# Mutating a nanobody against the transcription modulator YdgT

The nanobody covers a largely helical surface of YdgT, a transcription modulator from Mixta. Methionine, tyrosine and tryptophan side chains offer nonpolar patches on this surface, with acidic and basic residues lying between and around them. All structures and binding effects described here come from computation, and none has been measured.

Target sequence, which may be one domain of the protein: MTTQDYLLKFRKVNTSESLEKLFDHLNYSLTDDQELMNMYRAADHRRAELVSGGRLFNLGEVPKSVWRYVI

Starting nanobody: QVQLVESGGGLVQAGDSLTLSCAASGRSVSTYAMGWFRQHPGKEREFVASILWIRDLTYYADSVKGRFTISRDDVKNMVYLQMNSLKPEDTAVYYCAASDSYRLPFVEEGYKYWGQGTQVTVSS

Computed backbone of the complex, before any changes:
């Protein structure tokens, strides 16, 4: 699965709690390094969307100012 | 607190190779990721490469992929950036960074600890 594929998967949940549960499950179950990296990038992207009131961004287009609210 | 010291910068010619080193020290060993960033004159700092402590997962900016390799040595608490096929466009101050989370390993906002930087200059 690509980063975009994982992003679509994460977009099916709409709270930080449900996102982190899905992330933890995938982090435990995935064994392929490329799939893990794709998943990690998608999870961070979805975290940024959720802290932006659920606003959707294309991959690579999250505004720099948003990232400080993810942490 | 984690302290980071970069070394290995210098002046090289286009096509040369250079290895940057980052020595990590301090009380905290809860580092989950380390990365390299660079700042071109008059520009914002940009992501170069990161390595996560989980399975040594690595990620590279498109501009350096295939030319640069990030690696680490747990025994020495060192992180390295092998830079091959250097171009004048790689001229920048290079910063080592460390995070206590594997969130946001691709952006500078995910990193809590920073070195002072080492200059790399690539002449044509």
């Amino acid at each position: 699965m690509t980063t975009q594929d994982y992003l679509l998967k994460f977009r099916k949940v709409n709270t930080s709690e449900s996102l982190e549960k899905l992330f933890d499950h995938l982090n435990y179950s995935l064994t392929d390094d490329q799939e893990l990296m794709n998943m990690y990038r998608a999870a961070d992207h979805r975290r940024a969307e959720l802290v932006s009131g659920g606003r959707l961004f294309n991959l690579g287009e999250v505004p720099k100012s948003v990232w400080r609210y993810v942490i | 607190q984690v302290q980071l010291v970069e070394s290995g910068g210098g002046l090289v010619q286009a096509g040369d190779s250079l290895t940057l080193s980052c020595a990590a020290s301090g009380r905290s060993v809860s580092t989950y990721a380390m990365g390299w960033f660079r700042q071109h004159p008059g520009k914002e700092r940009e992501f170069v490469a990161s390595i996560l402590w989980i399975r040594d997962l690595t990620y590279y900016a498109d501009s350096v992929k295939g030319r640069f390799t990030i690696s680490r040595d747990d025994v020495k608490n060192m992180v390295y950036l092998q830079m091959n096929s250097l171009k004048p466009e790689d001229t920048a101050v290079y910063y080592c960074a460390a995070s206590d989370s594997y969130r946001l390993p691709f952006v500078e906002e995910g990193y809590k600890y920073w070195g002072q930087g080492t200059q790399v200059t690539v002449s044509s």

Residues are numbered sequentially along each chain, not by an antibody scheme. At the start, the binder's CDR2 lies against the target stretch from Thr31 to Arg41, while CDR3 overlaps that stretch and extends toward target Glu20, Asp44, Lys64 and Trp67. Each round mutates the parent, meaning the best design so far, and is compared with it.

## Round 1: F106K

F106K greatly reduces predicted binding. In the parent, CDR3 residue Phe106 rests against target Met37 and Arg41, whereas the lysine variant cannot be placed reliably on the target. Exchanging a nonpolar ring for a positive charge beside an arginine probably both removes packing and adds repulsion.

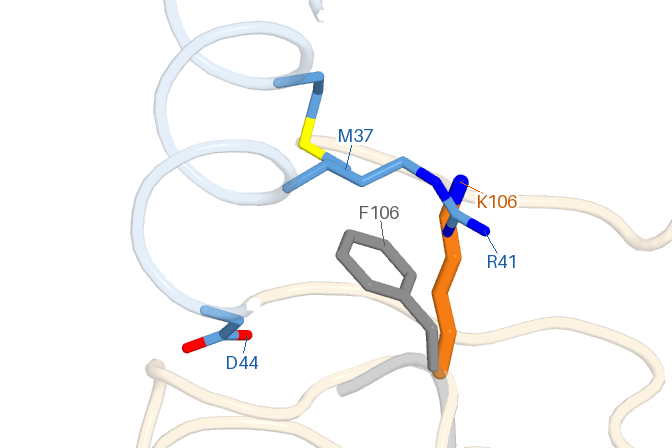
F106K is laid onto the parent's pose near target Met37, Arg41 and Asp44, with the old side chain in gray, the new one in orange and target residues in blue. Here and below, any dashes link polar atoms that lie close in one sampled model; some don't hold up in repeat predictions, and the text doesn't count them.

## Round 2: D56G

With D56G, predicted binding is essentially unchanged. Neither aspartate nor glycine at this CDR2 position makes lasting contact with the target, which may explain the tolerance. Elsewhere, binder framework residue Glu44 comes against target Lys64, and binder Leu104 leaves target Ile71. The mutation is not kept.

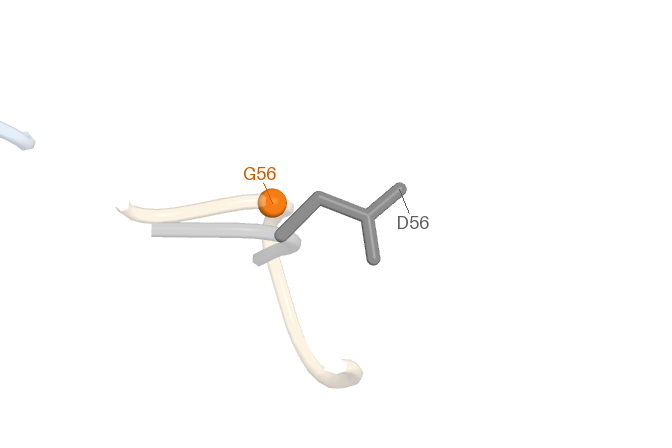
D56G is shown with no target residue near enough to draw.

## Round 3: I54T/R103V

I54T/R103V performs about as well as the parent in silico and is not adopted. In CDR2, Thr54 gives up the contact of Ile54 with target Tyr40. In CDR3, Val103 still touches target Arg47 but lacks the salt bridge from Arg103 to target Glu20. Removing a positive charge beside Arg47 may offset these losses. Binder Arg55 also moves its hydrogen bond from the backbone of target Thr31 to that of Asn27.

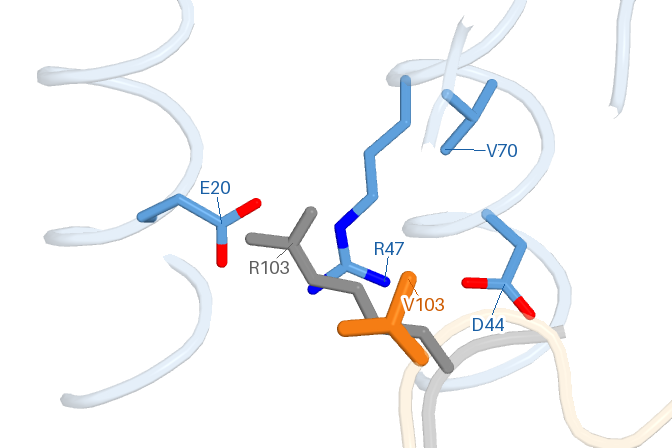
R103V is shown with target Glu20, Asp44, Arg47 and Val70.

## Round 4: L52F

L52F brings no clear predicted gain or loss. CDR2 residue Leu52 lies against target Tyr40, and the larger phenylalanine reaches Met37 as well. However, binder Ile54 and Leu104 lose touch with target Tyr40 and Ile71, respectively, so the ring seems to redistribute packing without a net benefit. The parent stays.

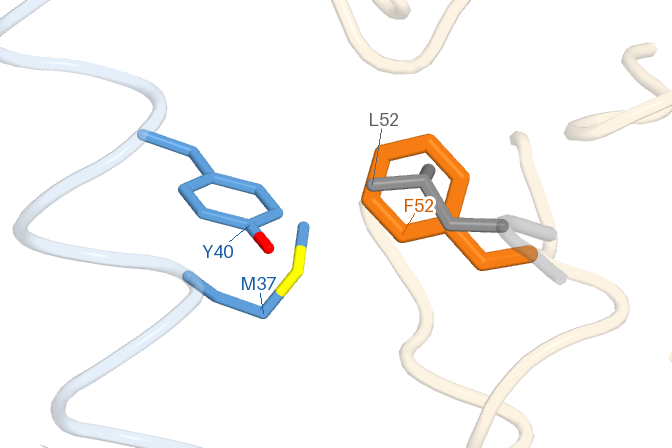
L52F appears beside target Met37 and Tyr40.

## Round 5: L52V

L52V yields a better predicted binder and becomes the parent. Valine contacts target Met37, where leucine contacts Tyr40. Neighbouring binder Trp53 now settles against Tyr40, while binder Arg55 parts from target Leu36. The shorter side chain may let CDR2 sit differently, so the benefit need not arise from valine's own contact.

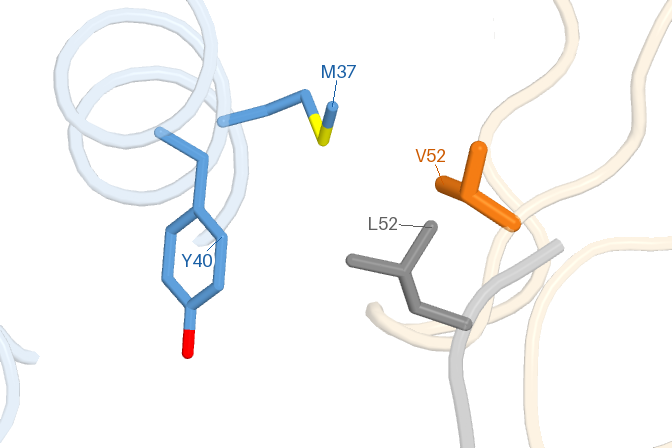
L52V appears beside target Met37 and Tyr40.

## Round 6: W53F/L104H

Predicted binding is much weaker with W53F/L104H. In the parent, Trp53 covers target Met37 and Tyr40. Binder Leu104 nestles among target Asp44, Trp67 and Val70, and its backbone hydrogen-bonds to Asp44. The variant has no dependable binding geometry. Polar histidine may suit the leucine's site poorly, but its effect cannot be separated from that of the smaller ring at position 53.

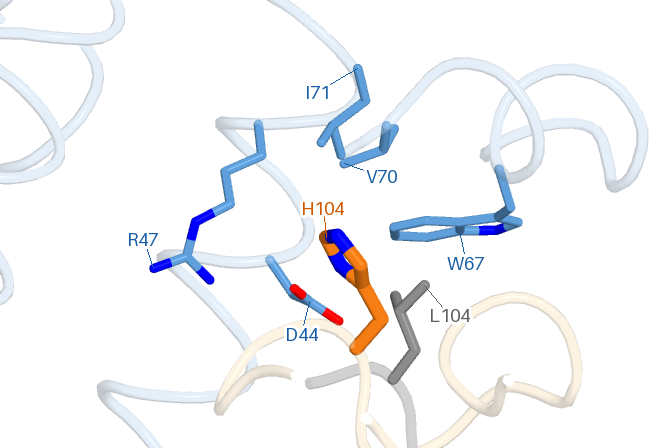
L104H is shown among target Asp44, Arg47, Trp67, Val70 and Ile71.

## Round 7: R103Y/V107Y

R103Y/V107Y causes a large predicted loss. The parent pairs Arg103 with target Glu20 and sets Val107 against target Trp67, but the variant's position is too uncertain to assign contacts. Losing the salt bridge seems an incomplete explanation, since round 3 tolerates that. The bulk of either tyrosine could be responsible.

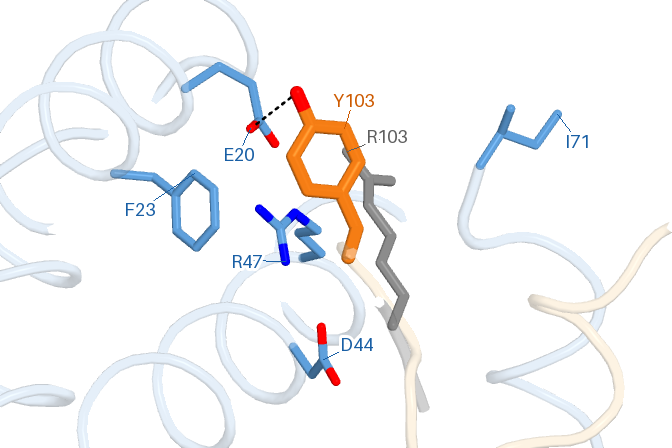
R103Y is shown with target Glu20, Phe23, Asp44, Arg47 and Ile71.

## Round 8: R103F/L104I

The R103F/L104I variant underperforms the parent by a wide margin in silico, and no reliable complex emerges. Phenylalanine cannot reproduce the charge pairing of Arg103 with target Glu20. Isoleucine is nonpolar like Leu104, but branches closer to the backbone, which could disturb the hydrogen bond to target Asp44 or the fit against Trp67 and Val70. Either mutation may account for the loss.

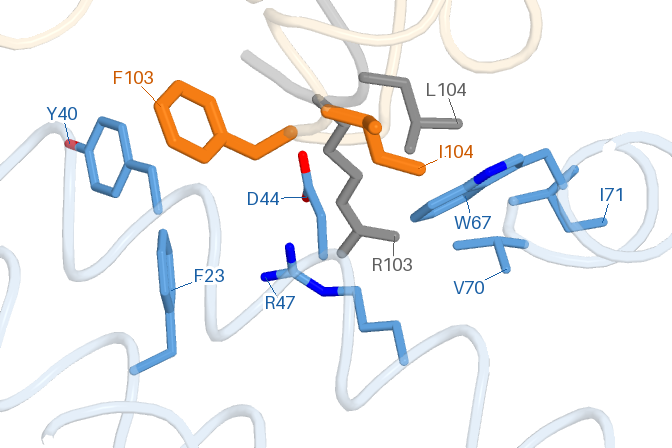
R103F/L104I is shown with target Phe23, Tyr40, Asp44, Arg47, Trp67, Val70 and Ile71.

## Round 9: Y59L/E109D

Y59L/E109D gives a poorer predicted binder. In CDR2, Leu59 preserves the contact with target Met37 but lacks the hydrogen bond from Tyr59 to target Gln34. In CDR3, Glu109 forms a salt bridge with target Lys64 and lies along Trp67 and Arg68, whereas the shorter Asp109 retains only Trp67. Binder Glu108 also loses its bridge to Lys64, and binder Trp53 leaves target Tyr40. The missing polar interactions plausibly contribute, though neither mutation is tested alone.

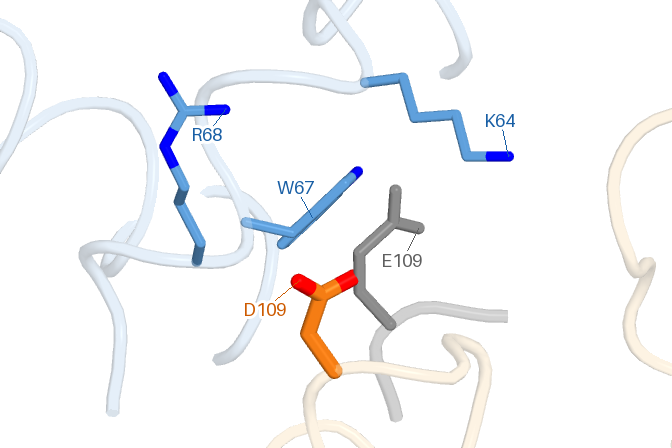
E109D is shown with target Lys64, Trp67 and Arg68.

## Round 10: L57Y/F106Y

L57Y/F106Y sharply reduces predicted binding. In the parent, Leu57 of CDR2 contacts target Asp33 and Met37, and Phe106 contacts target Met37 and Arg41. The variant finds no well-defined placement. Both mutations add size and a hydroxyl group near Met37, where the packing may accommodate neither.

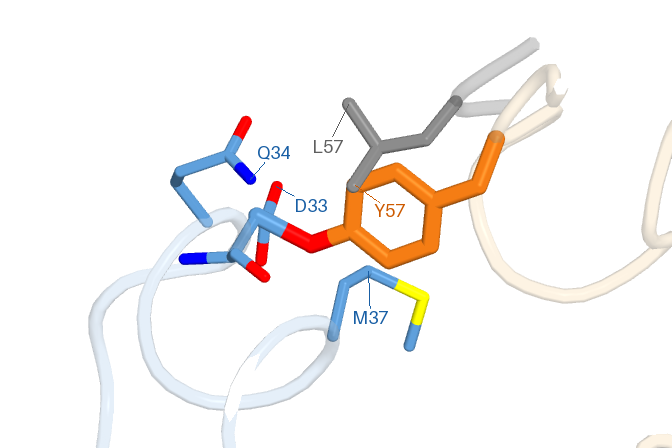
L57Y is shown with target Asp33, Gln34 and Met37.

## Round 11: R55N/L57K

A large predicted loss follows R55N/L57K. Asparagine removes the charge with which Arg55 pairs with target Asp33, and lysine replaces the leucine lying against target Asp33 and Met37. Lysine could in principle take over the salt bridge, but no trustworthy arrangement is found. A charge placed against the methionine may be part of the cost.

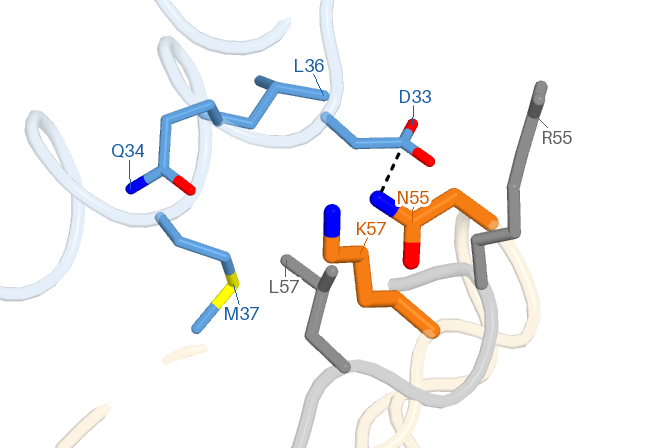
R55N/L57K is shown with target Asp33, Gln34, Leu36 and Met37.

## Round 12: Y102D/P105W

Predicted binding is improved by Y102D/P105W, and both CDR3 mutations join Val52 in the new parent. Tyr102 only grazes target Tyr40 beforehand, and Asp102 makes no persistent contact. Pro105, which just brushes target Met37 and Asp44, gives way to a tryptophan that lies against Tyr40 as binder Trp53 loses that contact. Aromatic packing from CDR3 is a plausible source of the gain, although Asp102 may also contribute.

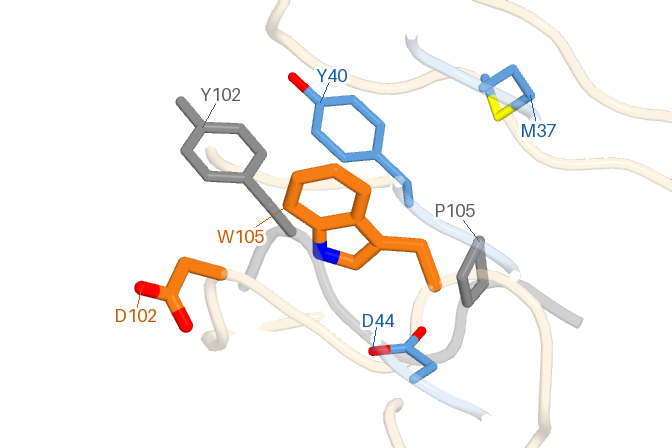
Y102D/P105W is shown with target Met37, Tyr40 and Asp44.

## Round 13: V107R

V107R leaves predicted binding about the same, and the parent is retained. Like valine, arginine rests against target Trp67, but it also brings a positive charge near target Lys64. Favorable contact with the indole ring and charge repulsion may roughly cancel.

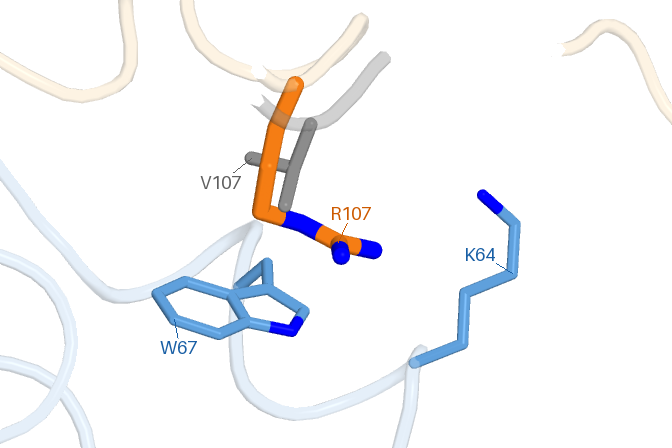
V107R is shown with target Lys64 and Trp67.

## Round 14: F106Y

F106Y alone makes predicted binding far weaker. Phe106 contacts target Met37, Tyr40 and Arg41. Tyrosine keeps Arg41 but exchanges the others for target Asp44, to which it hydrogen-bonds. Elsewhere, binder Glu44 gains a salt bridge to target Lys64, binder Trp53 returns to Tyr40, and binder Arg103 trades contact with target Ile71 for a hydrogen bond to the Val70 backbone. The hydroxyl appears to draw the ring from a nonpolar seat worth more than these additions. This mutation could also explain round 10.

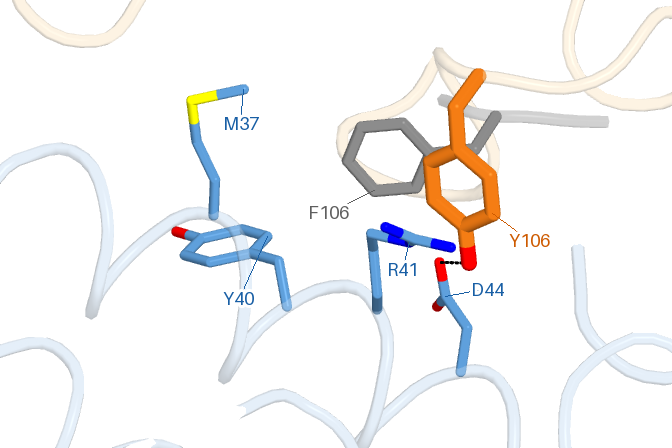
F106Y is shown with target Met37, Tyr40, Arg41 and Asp44.

## Round 15: F106Y/Y111F

F106Y/Y111F is a much poorer predicted binder than the parent. Tyr106 again leaves target Met37 and Tyr40 for Asp44, with the same changes elsewhere as in round 14. CDR3 position 111 does not consistently touch the target as either residue. F106Y is therefore the likely cause, and Y111F does not rescue it.

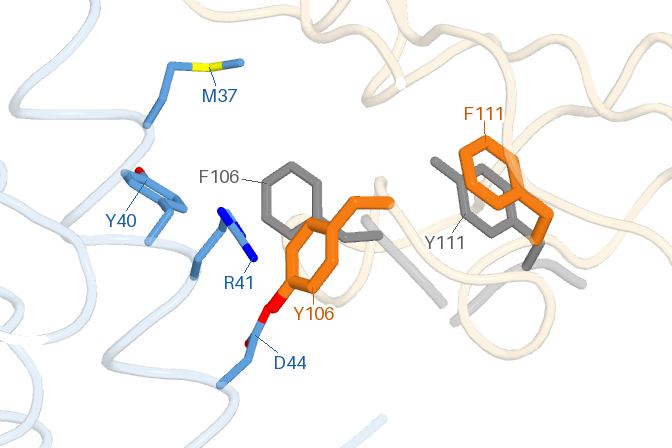
F106Y/Y111F is shown with target Met37, Tyr40, Arg41 and Asp44.

## Round 16: V52L/V107R

V52L/V107R outperforms the parent in silico, and both mutations are carried forward. Val52 has no stable target contact in this parent, whereas the restored leucine reaches target Met37 and Tyr40. Arg107 again lies on target Trp67 near Lys64. Binder Arg103 gains packing against target Val70 and a hydrogen bond to its backbone, while binder Ile54 leaves Tyr40.

Because V107R alone is neutral in the same parent, the gain points to Leu52, possibly in cooperation with Arg107. Round 5 favors the opposite exchange, so the preferred size at position 52 seems to depend on its surroundings, which now include binder Trp105.

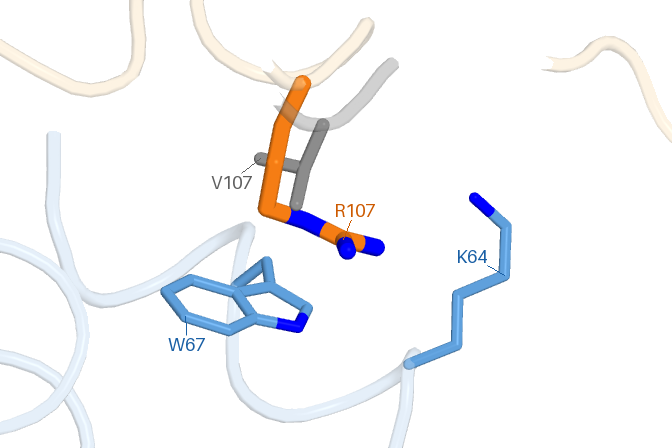
V107R appears beside target Lys64 and Trp67.

## Round 17: L57Y/R103N

Predicted binding is greatly reduced with L57Y/R103N. The parent's Leu57 fits against target Asp33, Leu36 and Met37, and its Arg103 spans target Glu20, Arg47 and Val70. The variant has no clear docking position. Tyrosine may crowd the first site, or asparagine may be too short for the second, and the pair does not distinguish these possibilities.

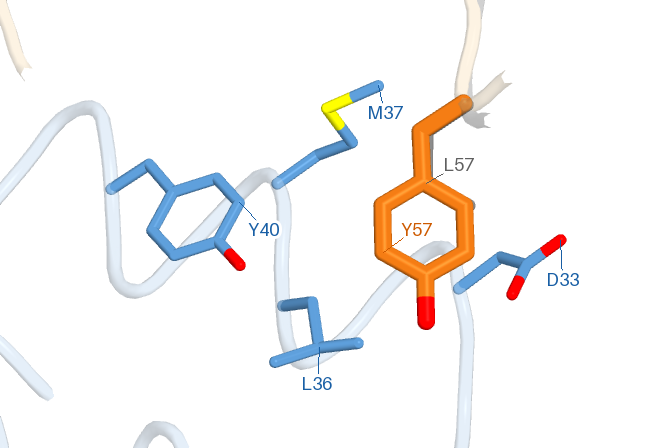
L57Y is laid onto the parent's pose near target Asp33, Leu36, Met37 and Tyr40.

## Round 18: L104K

L104K produces a large predicted loss, leaving no credible model of the complex. Leu104 sits against target Asp44, Trp67 and Val70. Although lysine might pair with the aspartate, the parent's hydrogen bond there comes from the binder backbone. The side chain's role appears to be nonpolar packing, for which a charged residue is ill suited.

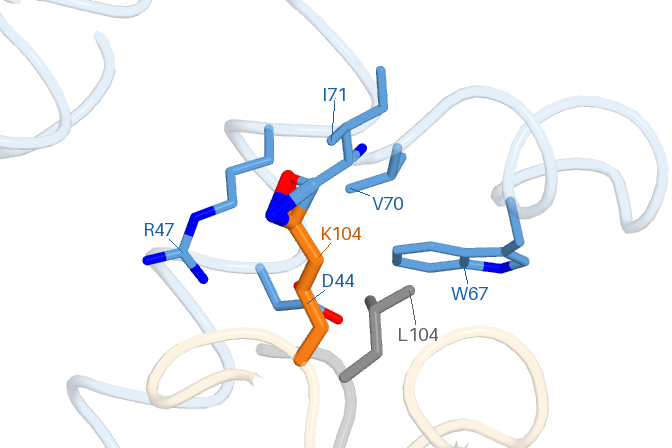
L104K is shown among target Asp44, Arg47, Trp67, Val70 and Ile71.

## Final design: Y102D/P105W/V107R

The best design is that of round 16, a far better predicted binder than the start, with a confidently modelled interface. It carries Y102D/P105W/V107R, position 52 having returned to leucine.

Final sequence: QVQLVESGGGLVQAGDSLTLSCAASGRSVSTYAMGWFRQHPGKEREFVASILWIRDLTYYADSVKGRFTISRDDVKNMVYLQMNSLKPEDTAVYYCAASDSDRLWFREEGYKYWGQGTQVTVSS

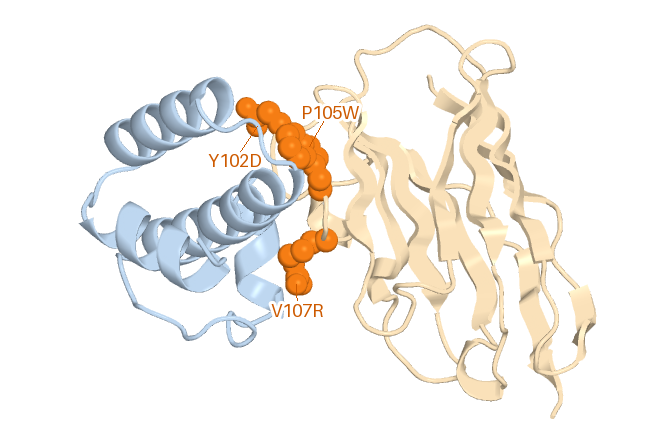
The final complex is shown with the target in pale blue, the binder in pale orange and the side chains that differ from the start as orange spheres.

## What YdgT wants from a binder

The predictions favor nonpolar cover over target Met37 and Tyr40, supplied by binder Leu52, Leu57, Tyr59, Trp105 and Phe106, together with Leu104 against target Trp67 and Val70. Single mutations give the clearest support to phenylalanine at 106 and leucine at 104. The case for tryptophan at 105 and leucine at 57 rests on paired mutations, and the preferred aliphatic residue at 52 varies with context.

Around this core, the favored design pairs binder Glu44, Glu108 and Glu109 with target Lys64. Binder Tyr59 hydrogen-bonds to target Arg41, Arg55 to the backbone of target Leu30, and the Leu104 backbone to target Asp44. Binder Arg103 bridges to target Glu20, though valine is tolerated there in one pair. Position 107 can meet target Trp67 with either valine or arginine.

The predictions argue against lysine at binder position 104 or 106, and against tyrosine at 106 despite its added hydrogen bond. On the less certain evidence of paired mutations, they also disfavor aromatic residues at 103, tyrosine or lysine at 57, and a shorter acidic side chain at 109.